Fitting a minibinder to an iron-containing alcohol dehydrogenase

The site on this iron-containing alcohol dehydrogenase from Gammaproteobacteria poses a mixed chemical problem. Its helices expose leucine, isoleucine and methionine side chains close to charged groups and loop backbone. A binder has to cover the oily surface while replacing the hydrogen bonds of any water it displaces from the polar parts.

Target sequence: GYVHSMAHQLGGVYDLAHGLCNAILLAEVSHFNAKQVPERFVDIAKAMGIDTAAMTQEQAVNAALEAIDGLSAAVGTKQRLADLGVTEDKLAFMAQNALNDACSLTNPRKASLEEIVAIFKARM

Starting binder, 68 residues: SFEEEDAKLTKAELRVVLADLHQRFVEAIIFLVPNARDEALADENARALRTFAKDYRRFMNVVKLLKQ

In silico complex, binder last:
Amino acid sequence: GYVHSMAHQLGGVYDLAHGLCNAILLAEVSHFNAKQVPERFVDIAKAMGIDTAAMTQEQAVNAALEAIDGLSAAVGTKQRLADLGVTEDKLAFMAQNALNDACSLTNPRKASLEEIVAIFKARM
Amino acid sequence: SFEEEDAKLTKAELRVVLADLHQRFVEAIIFLVPNARDEALADENARALRTFAKDYRRFMNVVKLLKQ
């Protein structure tokens, strides 16, 4: 999906570690995907041990997304792309290459170029 | 049990375990979200969810140990 295809670009352009890039991008890409496939985030909430029985779908999805948002904070690696040397002038280049990456074919919600740029910008 | 084994670790060792589990969550979510409803992967998805659930319980316990 887009986590991997975008992480490939950060690694290739800025020599950032793939696992770090995945971790930084996961939350924002998850927020993007949850608008198309909310039921898959309900499954994640249940696997996290969240009691979803009294929740609406929206509530369960938000609980999963909040937990995902908190993963980097719990390990002490809540980093911004700008602090790692990423610059806005290369975001469109990276976004186009990410969309051309084979890993993008499996993403459940299709993004425009502008939507991928916005995801990068949200993590700057 | 992982609770008993992790309780014997130093804080430095616990942070290594925590970082490993975090990477496993990132990869599990990256796998699960695109593939969750593909019937050809149903068994793999079910195993991935069970592994995620077990790893998440361990992660929460390690976080608790680091805060003692």
């Amino acid at each position: 999906g887009y986590v991997h295809s975008m992480a490939h670009q950060l690694g290739g352009v800025y020599d950032l570690a793939h696992g770090l890039c995945n971790a930084i991008l996961l939350a924002e890409v998850s927020h993007f995907n949850a608008k198309q496939v909310p039921e898959r985030f309900v499954d994640i909430a249940k696997a996290m041990g969240i009691d979803t029985a009294a929740m609406t779908q929206e509530q369960a999805v938000n609980a999963a997304l909040e937990a995902i948002d908190g993963l980097s904070a719990a390990v002490g690696t809540k980093q911004r792309l700008a602090d790692l040397g990423v610059t806005e002038d290369k975001l469109a280049f990276m976004a186009q290459n990410a969309l051309n990456d084979a890993c993008s074919l499996t993403n459940p919600r299709k993004a425009s170029l502008e939507e991928i740029v916005a995801i990068f910008k949200a993590r700057m | 049990s992982f609770e008993e084994e992790d309780a014997k670790l130093t804080k430095a060792e616990l942070r290594v375990v925590l970082a490993d589990l975090h990477q496993r969550f990132v990869e599990a979510i990256i796998f699960l979200v695109p593939n969750a409803r593909d019937e050809a992967l149903a068994d793999e998805n079910a195993r991935a969810l069970r592994t995620f659930a077990k790893d998440y319980r361990r992660f929460m316990n390690v976080v608790k140990l680091l805060k003692q």

Every structure and effect on binding described here is a model's informed guess, not a measurement.

The binder meets the target with its second and third helices and the loop between them. Each design adds mutations to the current lead, initially the starting binder, and is compared with it. All mutations are in the binder.

Q: What happens with V16E in helix 2 and V63I in helix 3, together V16E+V63I?

A: Predicted affinity increases, and this design becomes the current lead. Binder V63 only grazes target A74, whereas the longer isoleucine rests against it. Position 16 has no lasting target contact as either residue. Elsewhere, binder V33 and L49 gain packing on target N33 and D43, respectively. Better hydrophobic coverage may help, but the two mutations cannot be credited separately.

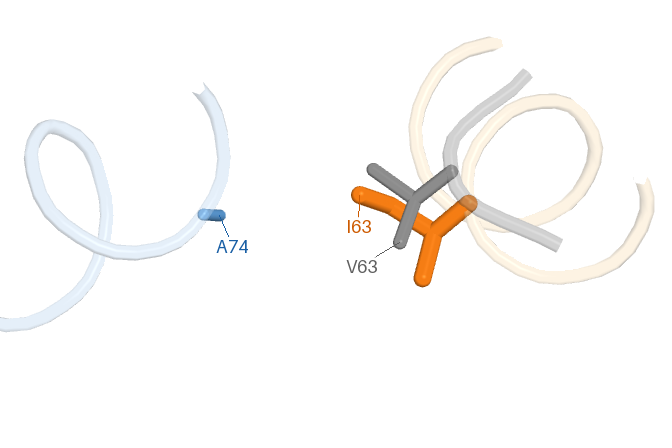
Binder mutation V63I beside target A74, with the old side chain gray, the new one orange and the target blue. Only one of the repeated predictions is pictured each time, with dashes for its possible hydrogen bonds; a bond that most other predictions lack is treated as absent in the text.

Q: How does A53Y, in helix 3, fare?

A: It is predicted to impair binding and is dropped. Alanine and tyrosine both lie against target A47, so the ring finds no new partner. Its rigid bulk may be awkward here, though the contacts do not establish a cause.

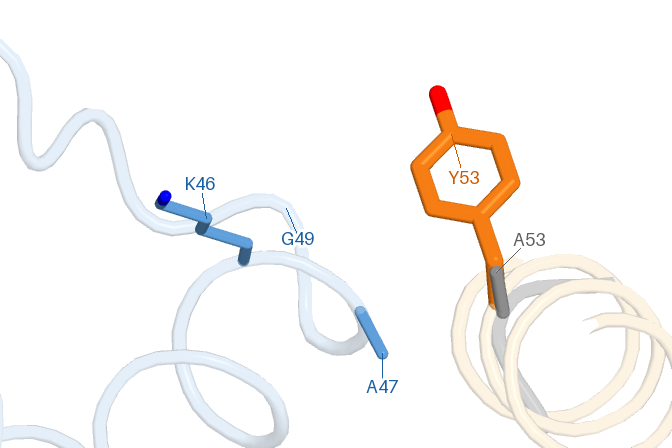
Binder A53Y with target K46, A47 and G49.

Q: What about F52Y, one position earlier?

A: Predicted affinity is essentially unchanged, so the current lead stays. Either ring covers target I44, A47 and M48, and the added hydroxyl makes no hydrogen bond to the target. Binder H22 and Y56 pick up packing on target S72 and L71, respectively, while binder E27 loses its hydrogen bond to target N22.

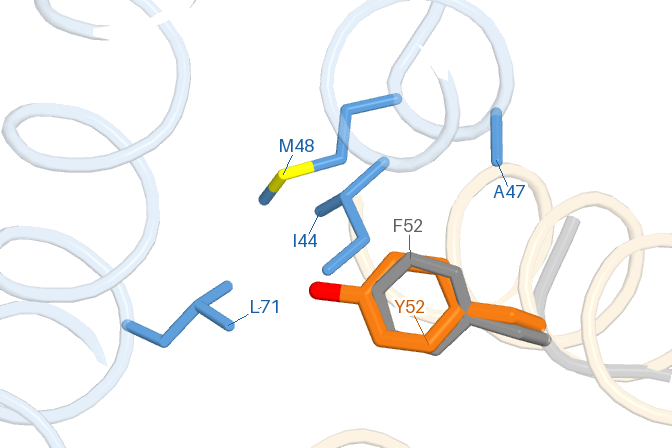
Binder F52Y with target I44, A47, M48 and L71.

Q: What does P34D do at the end of helix 2?

A: It is computed to be favorable and joins the current lead. Binder P34 packs on target T106 and hydrogen-bonds through its backbone to target R40. Aspartate gives up the R40 bond but keeps the packing, and adds hydrogen bonds to target T106 and the backbone of target G1. Binder E27 also gains a bond to target H4. A carboxylate plausibly suits these polar loops because it accepts hydrogen bonds, which proline's ring cannot.

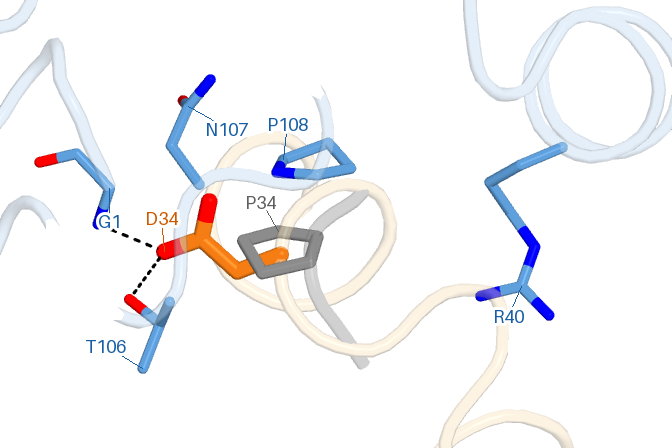
Binder P34D with target G1, R40, T106, N107 and P108.

Q: How does helix 3 respond to L49A+F59Y?

A: Predicted affinity decreases, and neither mutation is kept. Binder L49 leans on target D43, but alanine merely brushes target A47. At binder position 59, tyrosine keeps phenylalanine's contacts with target L71 and A74 but loses V75. Binder N45 also lets go of target R40. Both mutations thin the packing, so either could be responsible.

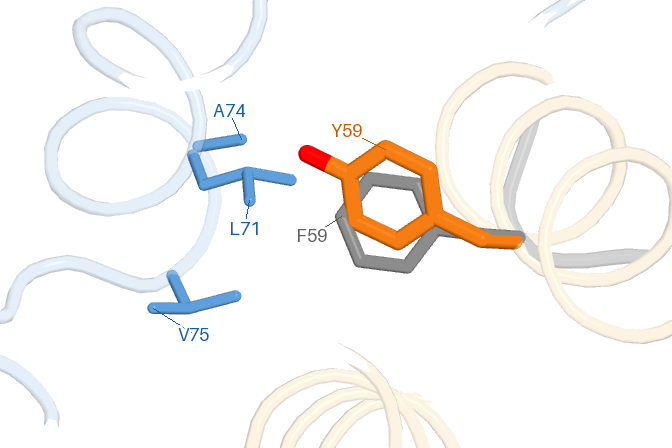
Binder F59Y with target L71, A74 and V75.

Q: What follows from V26W+Y56V, one mutation in each helix?

A: The pair is computed to be unfavorable and is set aside. Binder V26 sits against target N22, A23 and L26; tryptophan trades N22 for G19, and binder E27 loses its hydrogen bonds to target H4 and N22. Binder position 56 still touches target M48, but with a much smaller side chain. The large ring may disturb the neighboring polar bonds, or the valine may cover too little.

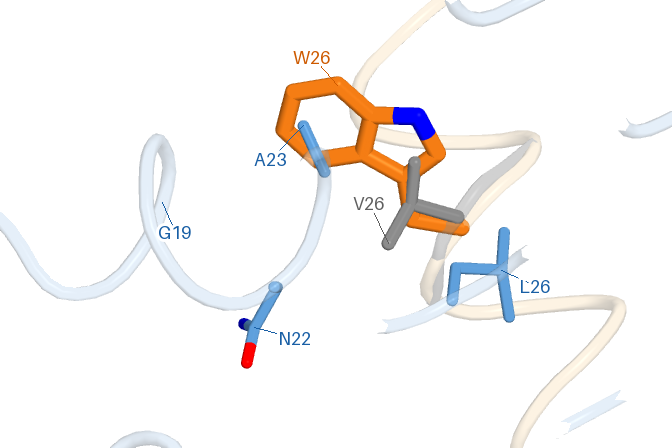
Binder V26W with target G19, N22, A23 and L26.

Q: Does D38N, in the connecting loop, change anything?

A: The computed effect is neutral, and the current lead stands. Neither residue holds a steady contact with the target, which probably explains why removing the charge matters so little.

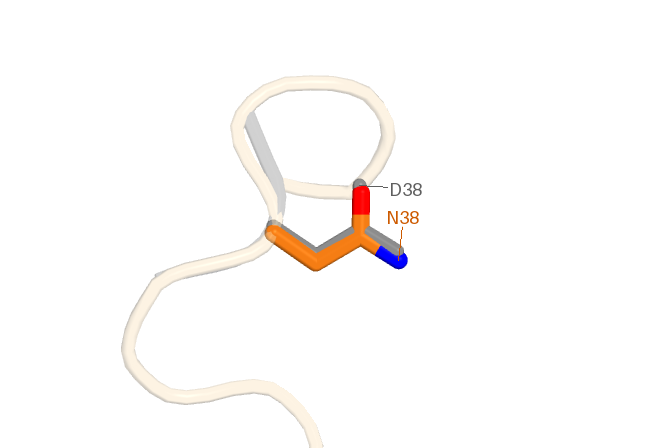
Binder D38N, with no target residue near enough to be drawn.

Q: What is the effect of V33I in helix 2?

A: Predicted binding stays about level, so valine remains. Binder V33 nestles against target N33, F41 and P108, and isoleucine also reaches target I44. There appears to be room for the extra carbon, but little reward for it.

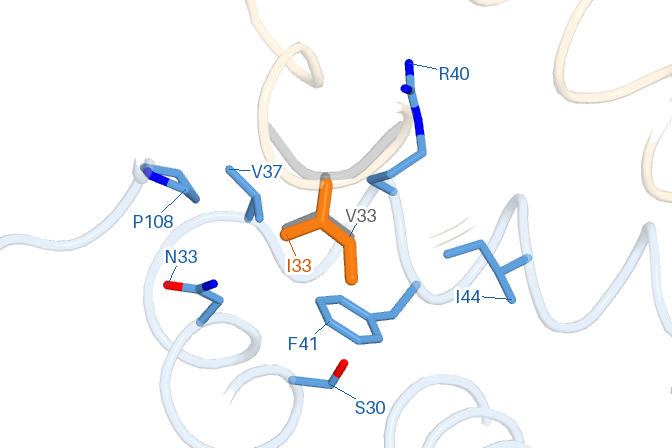
Binder V33I with target S30, N33, V37, R40, F41, I44 and P108.

Q: How does D43E+A53K, both in helix 3, compare?

A: Predicted affinity hardly moves, and the pair is not adopted. Binder position 43 has no steady target contact before or after. Binder K53 rests on target A47, as alanine does. Set beside A53Y, this suggests that a flexible chain is easier to accommodate here than a rigid ring.

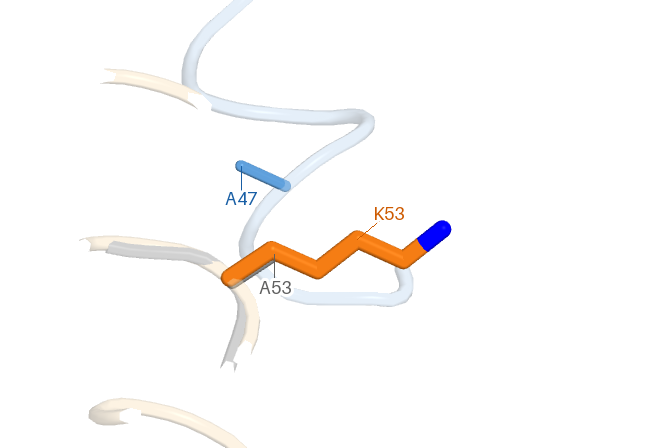
Binder A53K with target A47.

Q: What comes of N45Q+Y56W, also in helix 3?

A: This design is predicted to improve binding and becomes the current lead. Binder Y56 touches only target M48. Tryptophan spreads across target M48, A67 and L71 and hydrogen-bonds to the M48 backbone, a natural role for a broad hydrophobic ring carrying an NH donor. Binder Q45 keeps asparagine's hydrogen bond to target R40 but not its packing.

Elsewhere, binder Q23 gains packing and a hydrogen bond at target G19, and binder I29 meets target I44. Binder D34 loses its bond to target T106, and binder F59 leaves target A74 and V75. Tryptophan looks the likelier source of the gain, but it is not tested alone.

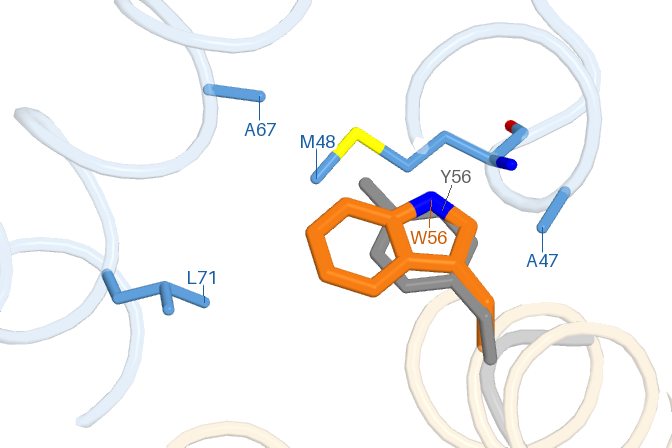
Binder Y56W with target A47, M48, A67 and L71.

Q: What if Q45N+I63V restores two starting residues?

A: There is no appreciable change in predicted affinity, and the current lead keeps Q45 and I63. Binder N45 hydrogen-bonds to target R40 and packs on it again. Binder I63 by now only skims target A74, and valine has no steady contact; binder I29 also slips off target I44. That the design holds up without Q45 supports W56 as the main contributor to the preceding gain.

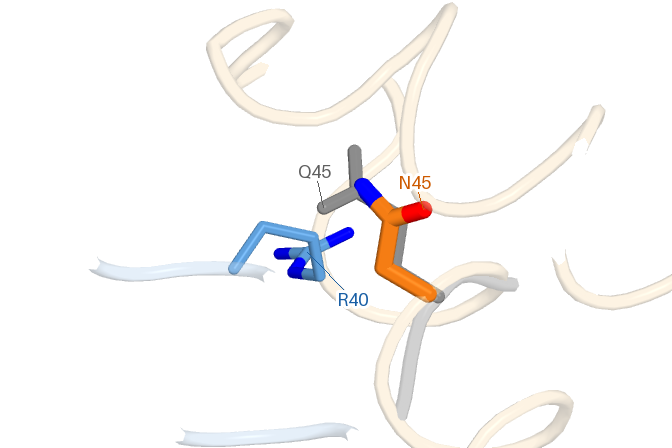
Binder Q45N with target R40.

Q: Where does D34E+L49I leave the design?

A: It is computed to be about equivalent and is not carried forward. Binder E34 keeps aspartate's hydrogen bond to the target G1 backbone, packs on G1 and restores the bond to target T106. Binder I49 only brushes target R40, D43 and A47, where leucine packs on D43, and binder V33 loses target P108. Gains and losses may cancel, or both swaps may simply be mild.

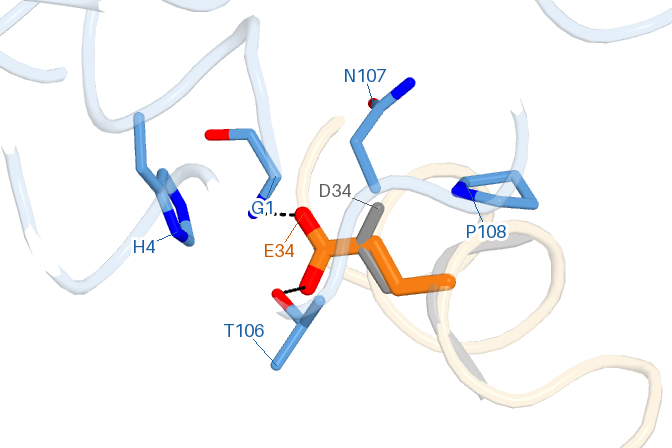
Binder D34E with target G1, H4, T106, N107 and P108.

Q: What happens with D34Y+A36Y, where helix 2 meets the loop?

A: Predicted affinity falls, and the design is discarded. Binder Y34 replaces the hydrogen bond to target G1 with bonds to the backbone of target Y2 and V3, and packs on target G1 and P108. Binder Y36 touches target V37 and R40, just as alanine does. Binder I63 regains target A74, while binder I30 loses target N22. The contacts give no clear explanation, though losing the carboxylate or crowding the turn could be costly.

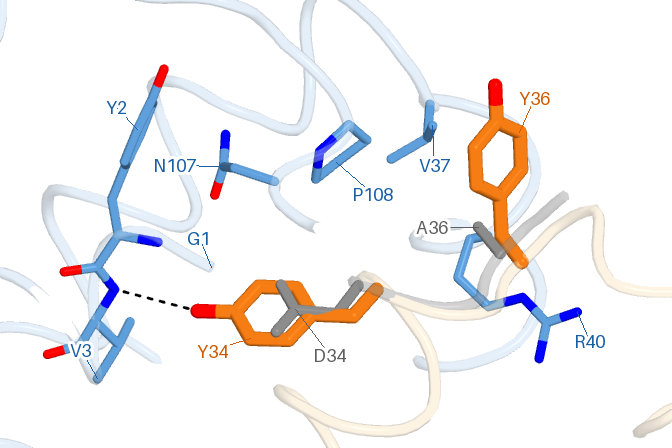
Binder D34Y+A36Y with target G1, Y2, V3, V37, R40, N107 and P108.

Q: How does I29W+R37Y, in helix 2 and the loop, turn out?

A: It is predicted to impair binding, so the current lead stays. Binder I29 lies on target L26, I44 and I68. Tryptophan adds target F41, M48 and A64 and a hydrogen bond to target S30, yet binder Q23 loses target G19 and binder W56 loses target A67. Binder Y37 keeps arginine's contacts with target Q36 and V37, but the salt bridge to target E39 becomes an ordinary hydrogen bond. Displaced neighbors or the lost charge could each contribute.

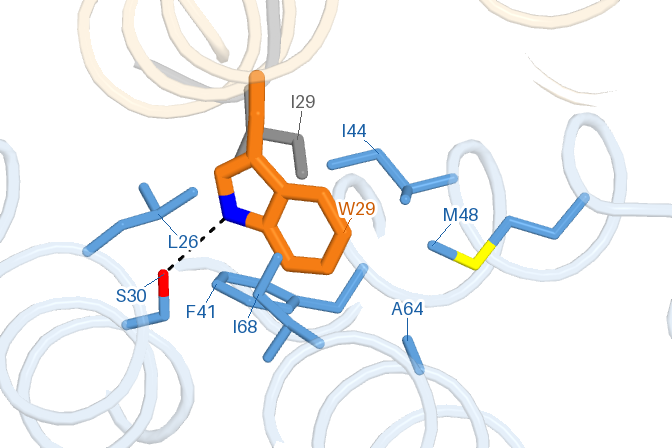
Binder I29W with target L26, S30, F41, I44, M48, A64 and I68.

Q: What is the result of L32R+V33Y in helix 2?

A: The combination is computed to be unfavorable and is left behind. Binder R32 keeps leucine's packing and backbone hydrogen bond with target R40 and adds a salt bridge to target D43, but it also brings a positive charge close to R40. Binder Y33 extends valine's contacts to target V29 and S30, hydrogen-bonding to the latter. Binder N35 gains target T106, while binder I30 loses target N22. Repulsion or crowding may outweigh the new bonds.

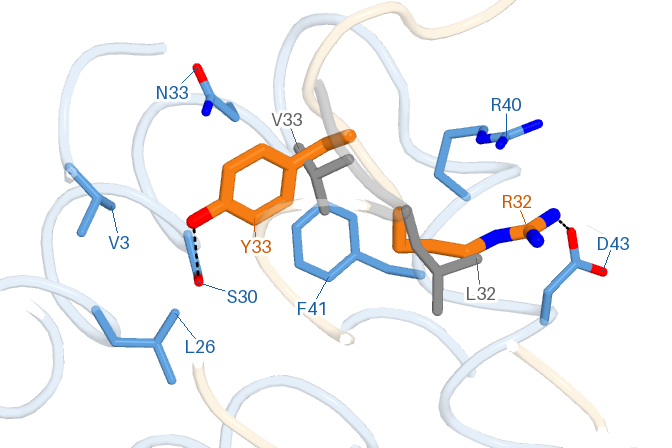
Binder L32R+V33Y with target V3, L26, S30, N33, R40, F41 and D43.

Q: What does I29W+V33I, a pairing of earlier mutations, do?

A: Predicted affinity decreases, and the pair is not retained. Binder W29 makes the same expanded contacts as before, and binder I33 adds target R40 and I44. Binder Q23 again loses target G19, and binder I30 loses target N22. Since V33I alone is neutral in an earlier background, tryptophan is the likelier cause, perhaps by nudging helix 2 out of place.

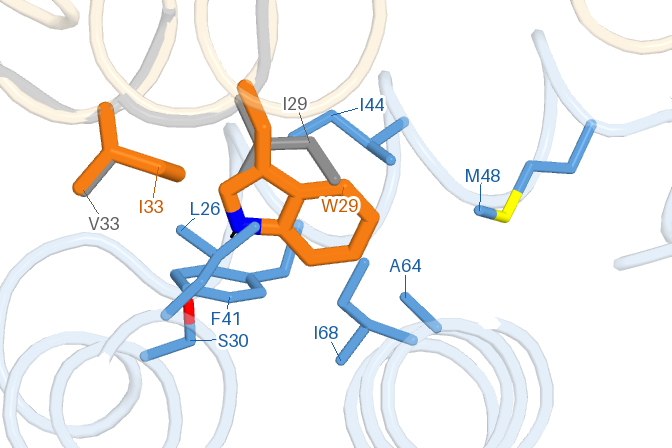
Binder I29W+V33I with target L26, S30, F41, I44, M48, A64 and I68.

Q: And what of I29V+R37K?

A: Predicted binding is much the same, and the current lead is unchanged. Binder V29 keeps isoleucine's contacts with target L26, I44 and I68. Binder K37 loses arginine's hydrogen bond to target Q36 and its salt bridge to target E39, and only grazes target V37. That salt bridge therefore seems dispensable, which casts further suspicion on W29 in I29W+R37Y.

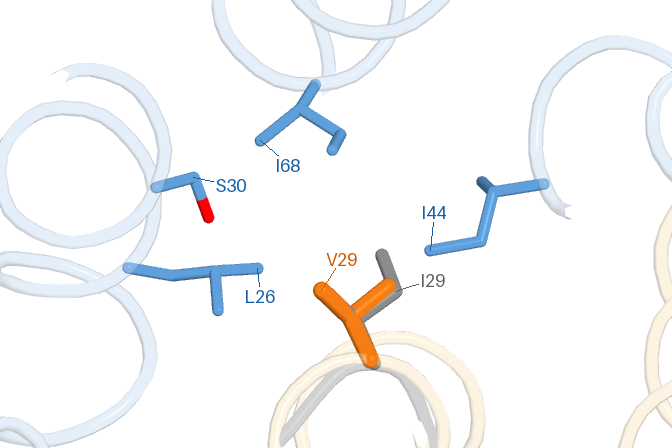
Binder I29V with target L26, S30, I44 and I68.

The best design overall carries V16E+P34D+N45Q+Y56W+V63I. Its predicted binding is far better than that of the starting binder, and its interface is modelled with confidence.

Final sequence: SFEEEDAKLTKAELREVLADLHQRFVEAIIFLVDNARDEALADEQARALRTFAKDWRRFMNVIKLLKQ

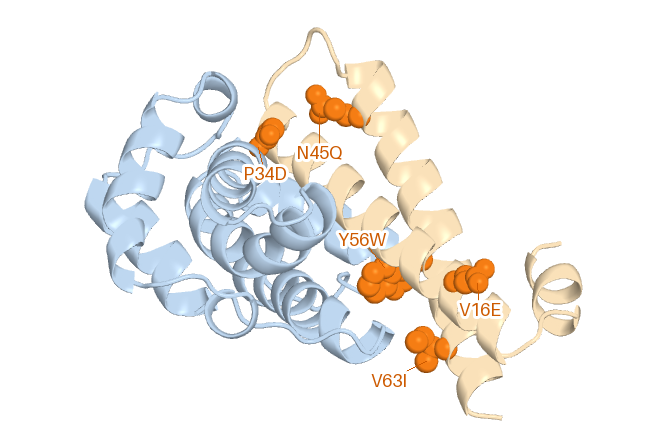
The final complex, with the target pale blue, the binder pale orange and the side chains that differ from the start as orange spheres.

For this target, the predictions favor a hydrophobic center with well-matched side chains. Binder L18, H22 and F25 together cover target L71 and V75. Binder V26, I29, I30 and V33 line the rest of helix 2, with modest branched side chains preferred at 26, 29 and 33. In helix 3, either phenylalanine or tyrosine serves at 52, while tryptophan at 56 spans target M48, A67 and L71 and bonds to the backbone.

Around that center, the predictions favor aspartate or glutamate at binder position 34, facing target G1, and an amide at 45, facing target R40. They also favor preserving binder E27's hydrogen bonds to target H4 and N22, and a leucine-sized residue at 49.

They argue against tyrosine at binder position 53 and tryptophan at 29. With less certainty, since these mutations appear only in pairs, they discourage large rings at 26, 33, 34 and 36, tyrosine at 59, shrinking 49 or 56, and arginine at 32 beside target R40. Extra contacts appear to be of little use when they displace those already made.